Side-chain swaps in a nanobody against a Rhodococcus DUF2510 protein

The target is a DUF2510 domain-containing protein from Rhodococcus, possibly just one domain of it: MAVPLLLGGAGTIWKVRHDPSSAAAEVERASEAREMEAVRLASQQQRQDAERASRAASVPAIEASIKTMADEHAGKGLIDGSIISVTCSPVSGGSTDDLTESTTVFECFAATQDNGDGTKSGYKYHETMNWTTGKATYGLGAP

The starting nanobody, numbered sequentially like the target rather than by an antibody scheme: QVQLQESGGGLVQPGGSLRLSCAASGTILKDFILGWYRQAPGKERELVASISGEHTFSYAESVEGRFTISRDNVKNTLYLQMNSLKPEDTAMYYCRDELGGSWGQGTQVTVSS

A model of the two together, with the target as the first chain:
Amino acid sequence: MAVPLLLGGAGTIWKVRHDPSSAAAEVERASEAREMEAVRLASQQQRQDAERASRAASVPAIEASIKTMADEHAGKGLIDGSIISVTCSPVSGGSTDDLTESTTVFECFAATQDNGDGTKSGYKYHETMNWTTGKATYGLGAP
Amino acid sequence: QVQLQESGGGLVQPGGSLRLSCAASGTILKDFILGWYRQAPGKERELVASISGEHTFSYAESVEGRFTISRDNVKNTLYLQMNSLKPEDTAMYYCRDELGGSWGQGTQVTVSS
């Protein structure tokens, strides 16, 4: 069991001894480590889901910032009409779910006219949101 | 004479996305009034989205906020990005040159649950 600090035993070999209670403790530690890893992975998944939800929930604020700009443009005569509504969508397939992207580019439709036939007309705006910094750039037209 | 060819249609689940393309030949799309139309079985062909000039866009209310029309003047191609697709979006989709009246052959979009 104990190995003398002084090496006096020529021909003594190290033996690994498996104490039954020590082996049971190793099995229990391994089981606890697996449980801890499972909890860690579940927590990671929950954080990722929360981030996707947070990005999607930012869309109304993005639309409001575009509406503010479009209202100013209309008041200055840079575009025609008054702003009825603003709707924004991610370009390239709805990338608010793709957490590998640090930015999302939105194209926005600022409606200025209800045509009376089930369609609306208006102007295109864009907004690029940087999810890491929380800062955005935006303007009239395509990005 | 404008030649229009649609592509990008297919089968997709509700909530999914597709991007339709309309390649044009024999013209430069920059100066044209262009649109995407759709026709569901038993229904009339309806305007989905159009672009006239550089900054003027129109959308059907049923697709506003989900569909985005755009064009690439370098590739001479019109696009329709379709997000949050619903079964009611199932239809044959056509691009059209509004000034000349030309239609493409169509591309089928099917959204099934």

Every structure and every verdict on binding here is a computed prediction, not a measurement.

The first candidate combines I33E and S58D. The binder's Ile33, in CDR1, makes no lasting contact with the target, while Ser58, in CDR2, hydrogen-bonds to the target's Ser121. The pair ranks far better than the start and becomes the best design so far. Asp58 keeps the hydrogen bond, Glu33 has no steady partner either, and the binder's Thr56 now rests against the target's Tyr123. A carboxylate may be a better acceptor for the serine hydroxyl, but neither swap can be credited alone.

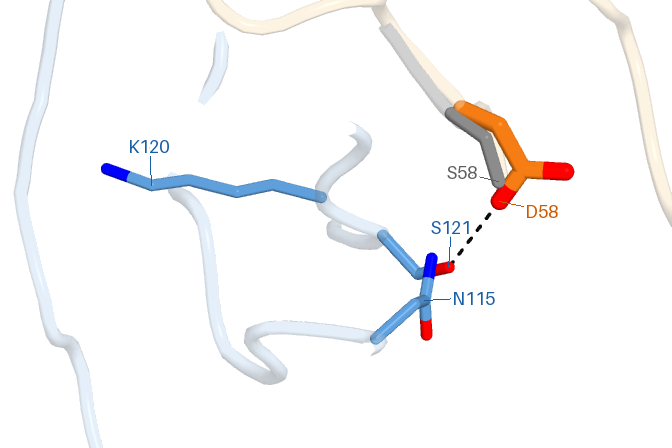
S58D near the target's Asn115, Lys120 and Ser121, with the old side chain in gray, the new one in orange and target residues in blue. Only one of the repeated predictions is pictured each time, with dashes for its possible hydrogen bonds; the text follows the consensus of the predictions, so the two can differ.

Next come F57W and D58G, both in CDR2. The binder's Phe57 forms a backbone-to-backbone hydrogen bond with the target's Gly122 and leans on Lys124, and Asp58 bonds to Ser121. The modelled interface deteriorates sharply, leaving no reliable placement of the nanobody. Tryptophan may be too bulky, or glycine may cost too much by removing a bonding side chain and loosening the backbone.

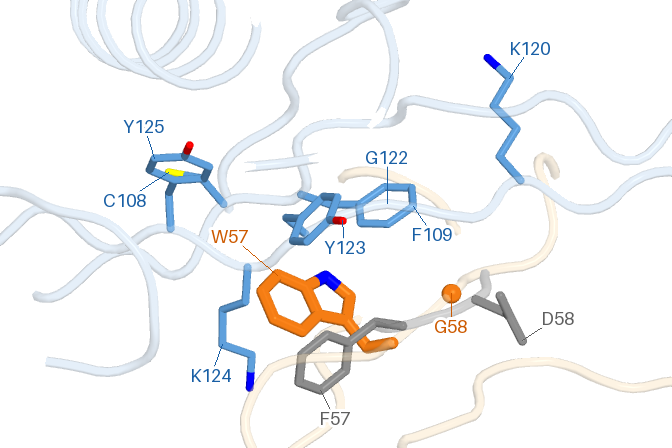
F57W and D58G overlaid on the earlier pose, near the target's Phe109, Gly122, Tyr123 and Lys124.

Another candidate pairs H55I with F57D, replacing the CDR2 histidine that lies against the target's Tyr123 and the phenylalanine that meets Gly122 and Lys124. It scores far below the best design so far, and its position on the target is uncertain. Two rings disappear at once, and either loss could be responsible.

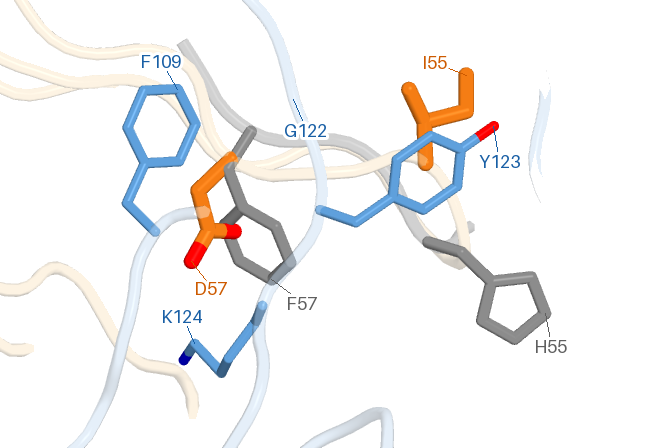
H55I and F57D overlaid on the earlier pose, beside the target's Phe109, Gly122, Tyr123 and Lys124.

H55V changes only the histidine that touches the target's Tyr123. This swap is computed to be strongly unfavorable, with no dependable binding arrangement. A short, branched valine probably cannot reproduce the flat face that histidine offers to a tyrosine ring.

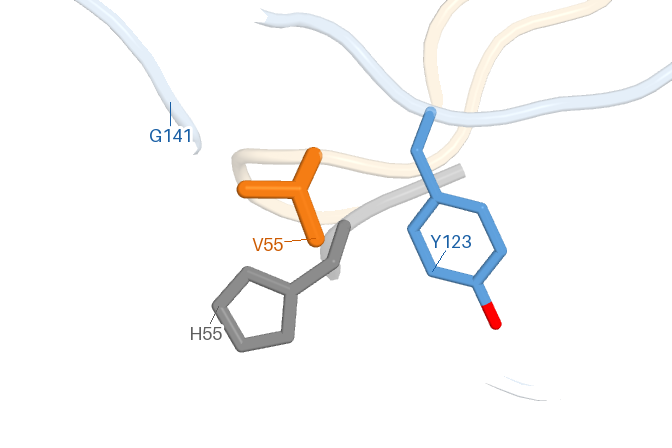
H55V with the target's Tyr123 and Gly141.

Y59R alters a CDR2 tyrosine that sits against the target's Phe109 and shares a backbone hydrogen bond with Lys120. The candidate underperforms badly in silico, and the complex is no longer predicted with confidence. Arginine may be a poor substitute because it trades a largely nonpolar contact for a positive charge close to the target's lysine.

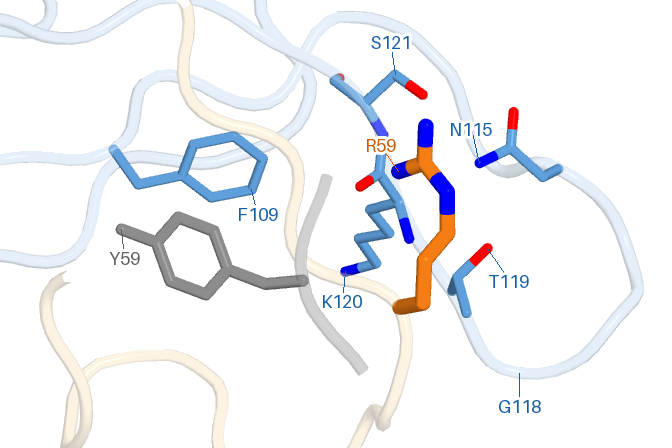
Y59R overlaid on the earlier pose, near the target's Phe109, Lys120 and Ser121.

With T56G, the CDR2 threonine resting on the target's Tyr123 loses its side chain. The result ranks far worse, without a trustworthy docked structure. Besides giving up that contact, glycine adds flexibility, which may unsettle the neighboring residues that grip the target.

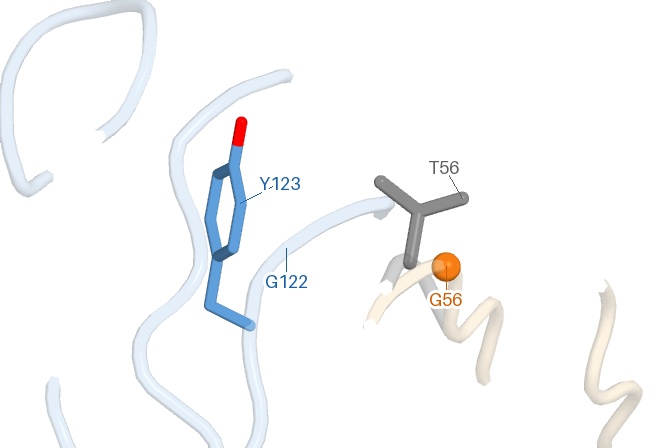
T56G beside the target's Gly122 and Tyr123.

F57T puts threonine in place of the binder's phenylalanine, which touches the target's Lys124 and bonds through its backbone to Gly122. The modelled interface improves, and this is now the best design so far. Thr57 retains the backbone bond and contacts Phe109 instead of Lys124. Around it, His55 gains a backbone hydrogen bond with the target's Lys124 and a contact with Leu140, and Asp58 nestles against Ser121, although Thr56 eases away from Tyr123. Threonine is small and favors extended strands, so it plausibly lets CDR2 lie closer along the target's strand.

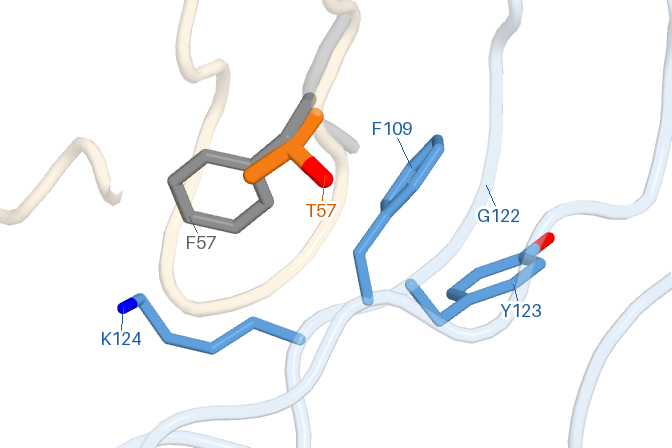
F57T among the target's Phe109, Gly122, Tyr123 and Lys124.

T57N then replaces that threonine, with its Phe109 contact and backbone bond to Gly122. The candidate scores far below the best design so far and has no convincing fit to the target. Asparagine is similar in size, so smallness is evidently not enough. It lacks the nonpolar surface and strand preference that threonine and phenylalanine both offer.

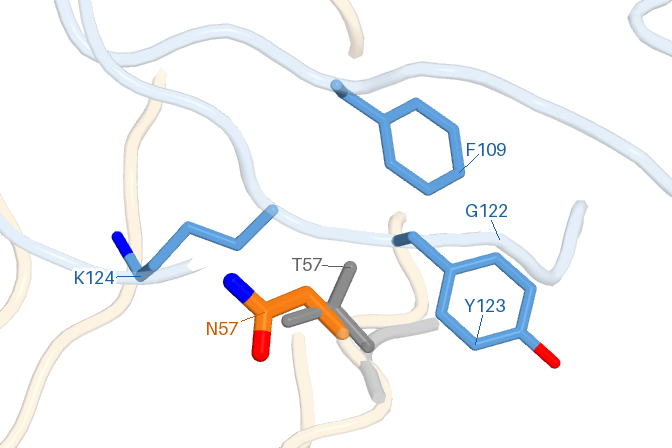
T57N overlaid on the earlier pose, next to the target's Phe109, Gly122, Tyr123 and Lys124.

H55L returns to the binder's His55, which now touches the target's Tyr123 and Leu140 and pairs its backbone with Lys124. Leucine is computed to be highly unfavorable, and the binding mode becomes doubtful. Since valine also fared poorly, hydrophobicity alone does not seem to serve here, and the flat ring may be what matters.

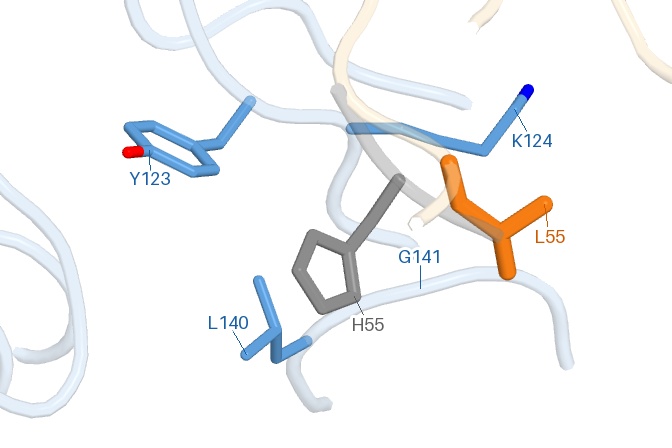
H55L overlaid on the earlier pose, with the target's Tyr123, Lys124, Leu140 and Gly141.

H55T and Y59R are tried together, removing the binder's rings that contact the target's Tyr123 and Leu140 at one site and Phe109 at the other. This candidate ranks far worse and yields no credible complex. Y59R was already damaging by itself, so little can be learned about threonine at position 55.

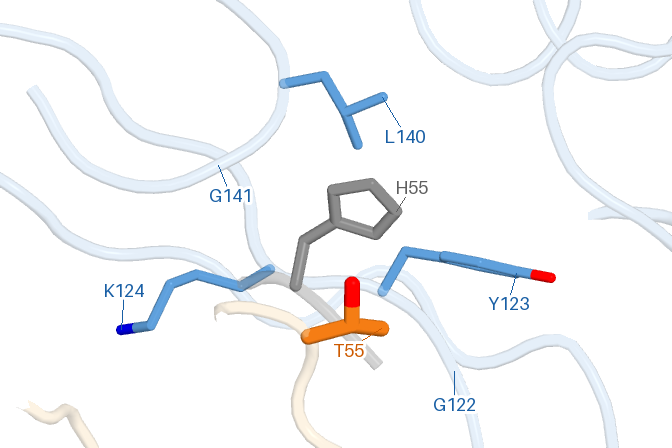
H55T overlaid on the earlier pose, near the target's Tyr123, Lys124, Leu140 and Gly141.

D58P swaps out the binder's aspartate, which both touches and hydrogen-bonds to the target's Ser121. The modelled interface deteriorates severely, and the nanobody's placement is unresolved. Proline cannot make that side-chain bond, and its ring probably distorts the stretch between residues 57 and 59, both of which pair with the target's backbone.

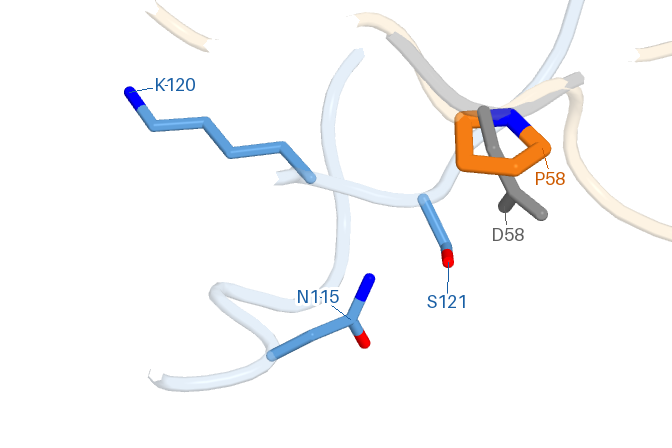
D58P overlaid on the earlier pose, by the target's Asn115, Lys120 and Ser121.

The next candidate carries I51Q and E54H in CDR2. Ile51 only grazes the target's Lys124, and Glu54 brushes Lys124 and Gly141. The combination underperforms by a wide margin in silico, with no well-defined complex. Such faint contacts do not explain the drop. Glutamine might disturb the nanobody's own packing, or the loss of a negative charge near Lys124 might matter.

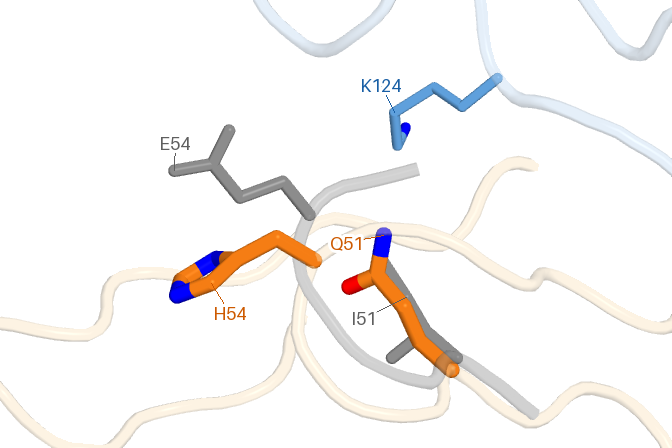
I51Q and E54H overlaid on the earlier pose, with the target's Lys124.

I51F places an aromatic ring where the binder's isoleucine grazes the target's Lys124. It ranks about level with the best design so far and is not kept. Phe51 is just as marginal a contact. The binder's His55 trades Tyr123 for Gly141, Thr56 regains Tyr123, and Asp58 sits less snugly on Ser121, changes that seem to cancel out.

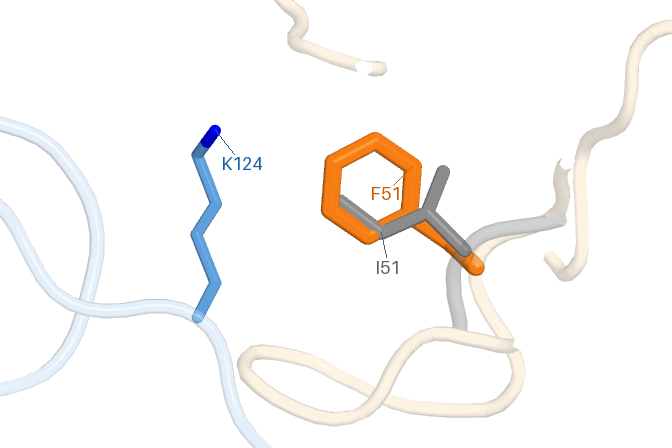
I51F near the target's Lys124.

Y59I replaces the binder's tyrosine that lies on the target's Phe109 and pairs with the backbone of Lys120. The modelled interface is essentially unchanged in quality, and Tyr59 stays. Ile59 preserves both interactions, though Asp58 loses some packing against Ser121. Taken with the arginine result, this suggests that position 59 needs a hydrophobic side chain but not necessarily an aromatic one.

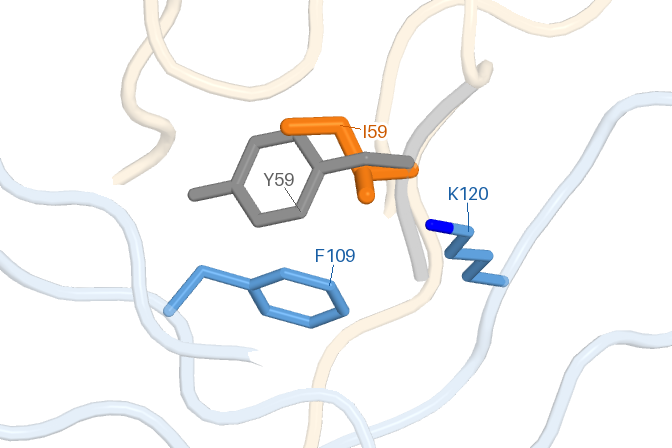
Y59I beside the target's Phe109 and Lys120.

I51V and T56D change two binder residues in only light contact with the target, Ile51 with Lys124 and Thr56 with Gly122 and Tyr123. The pair scores far below the best design so far, and no reliable arrangement emerges. The contacts offer little explanation. Aspartate's weak strand preference or thinner internal packing from valine could each contribute.

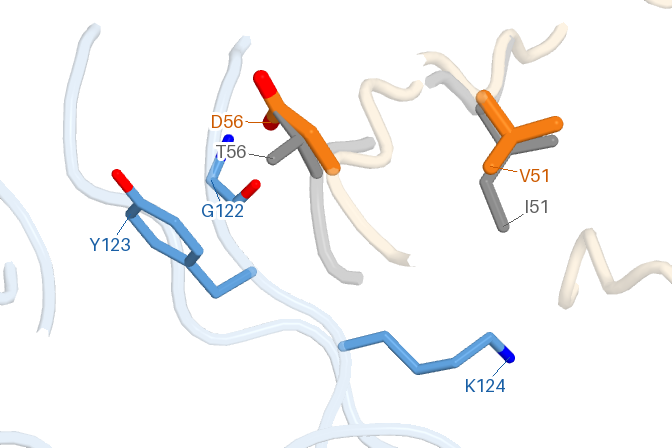
I51V and T56D overlaid on the earlier pose, near the target's Gly122, Tyr123 and Lys124.

H55Y substitutes tyrosine for the binder's histidine, which contacts the target's Tyr123 and Leu140 and bonds to the backbone of Lys124. The swap is computed to be favorable and is carried forward in the best design so far. Tyr55 keeps all of those interactions and also presses against Lys124 and Gly141. A larger flat ring appears to cover more of this patch, providing a shape that valine and leucine cannot.

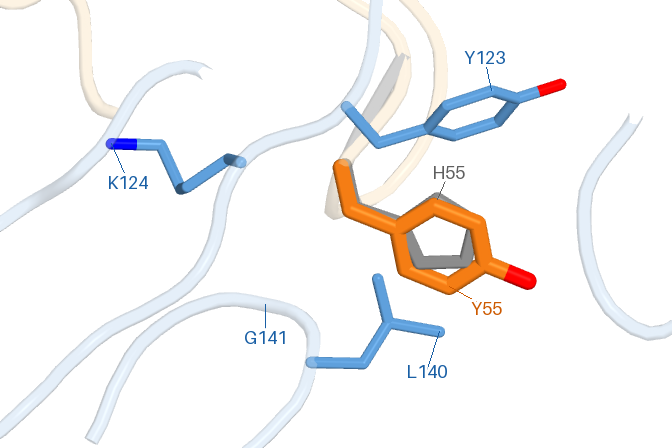
H55Y with the target's Tyr123, Lys124, Leu140 and Gly141.

E54G and T56A trim the binder residues on either side of Tyr55. Glu54 skims the target's Lys124 and Gly141, and Thr56 skims Gly122 and Tyr123. This candidate ranks worse and is set aside. Gly54 and Ala56 make the same faint contacts, so the cause is not evident at the interface. A floppier loop or the lost negative charge is a possibility.

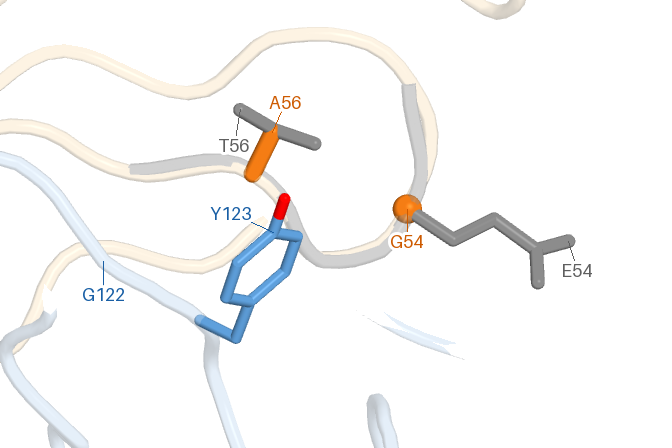
E54G and T56A near the target's Gly122 and Tyr123.

T56E gives a longer, charged side chain to the binder position that lightly touches the target's Gly122 and Tyr123. It performs about the same in silico, so Thr56 remains. Glu56 does settle against Tyr123, but the added contact brings no clear benefit. Threonine is apparently replaceable here, perhaps provided the substitute restrains the backbone more than glycine does.

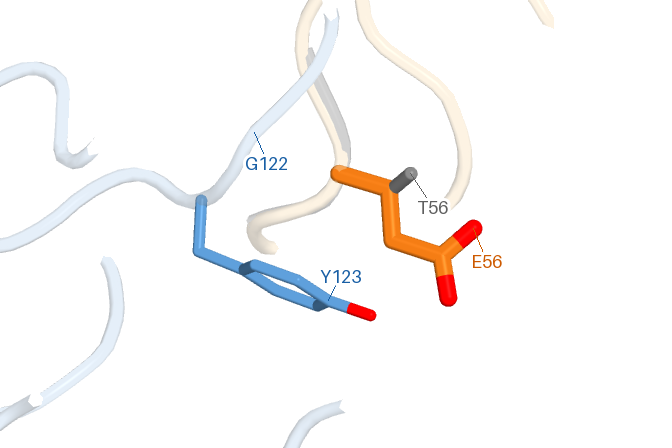
T56E next to the target's Gly122 and Tyr123.

The best design overall carries I33E, H55Y, F57T and S58D. It ranks far better than the start, and its interface is predicted with confidence.

Its sequence is: QVQLQESGGGLVQPGGSLRLSCAASGTILKDFELGWYRQAPGKERELVASISGEYTTDYAESVEGRFTISRDNVKNTLYLQMNSLKPEDTAMYYCRDELGGSWGQGTQVTVSS

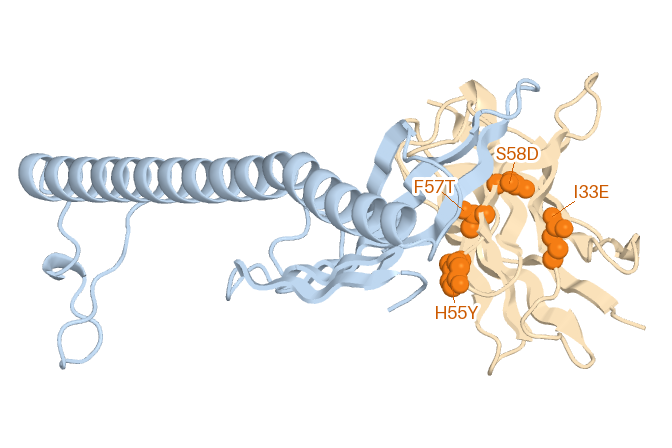
The whole final complex, with the target in pale blue, the binder in pale orange and the side chains that differ from the start as orange spheres.

For this target, the predictions favor a CDR2 that runs alongside the strand from Lys120 to Lys124, with binder residues 55, 57 and 59 hydrogen-bonding backbone to backbone with Lys124, Gly122 and Lys120, respectively. Position 55 does best with a flat ring, tyrosine more than histidine, covering the target's Tyr123, Lys124, Leu140 and Gly141. Position 57 suits a compact, strand-forming threonine, whose backbone bond persists in the final model although its Phe109 contact does not. Position 58 appears to want a hydrogen-bonding partner for Ser121, though aspartate's advantage was never separated from I33E. Position 59 calls for a hydrophobic group against Phe109, either tyrosine or isoleucine.

The nanobody's framework supplies the rest of the modelled interface. Its Glu64 forms a salt bridge with the target's Lys120, hydrogen-bonds to Ser85 and touches Phe109. Glu61 pairs with the backbone of Gly118, despite lying near the like-charged Asp114. The binder's Thr68 rests on Val91 and Glu107, Gln81 also meets Val91, and Ile69 and Asn83 hydrogen-bond to Lys124 and Pro90, respectively. None of these was varied, so their preferences are untested.

The predictions argue against valine or leucine at binder position 55, glycine at 56, asparagine at 57, proline at 58 and arginine at 59. They also counsel caution at positions 51, 54 and 56, where paired swaps are computed to be costly even though those residues hardly meet the target.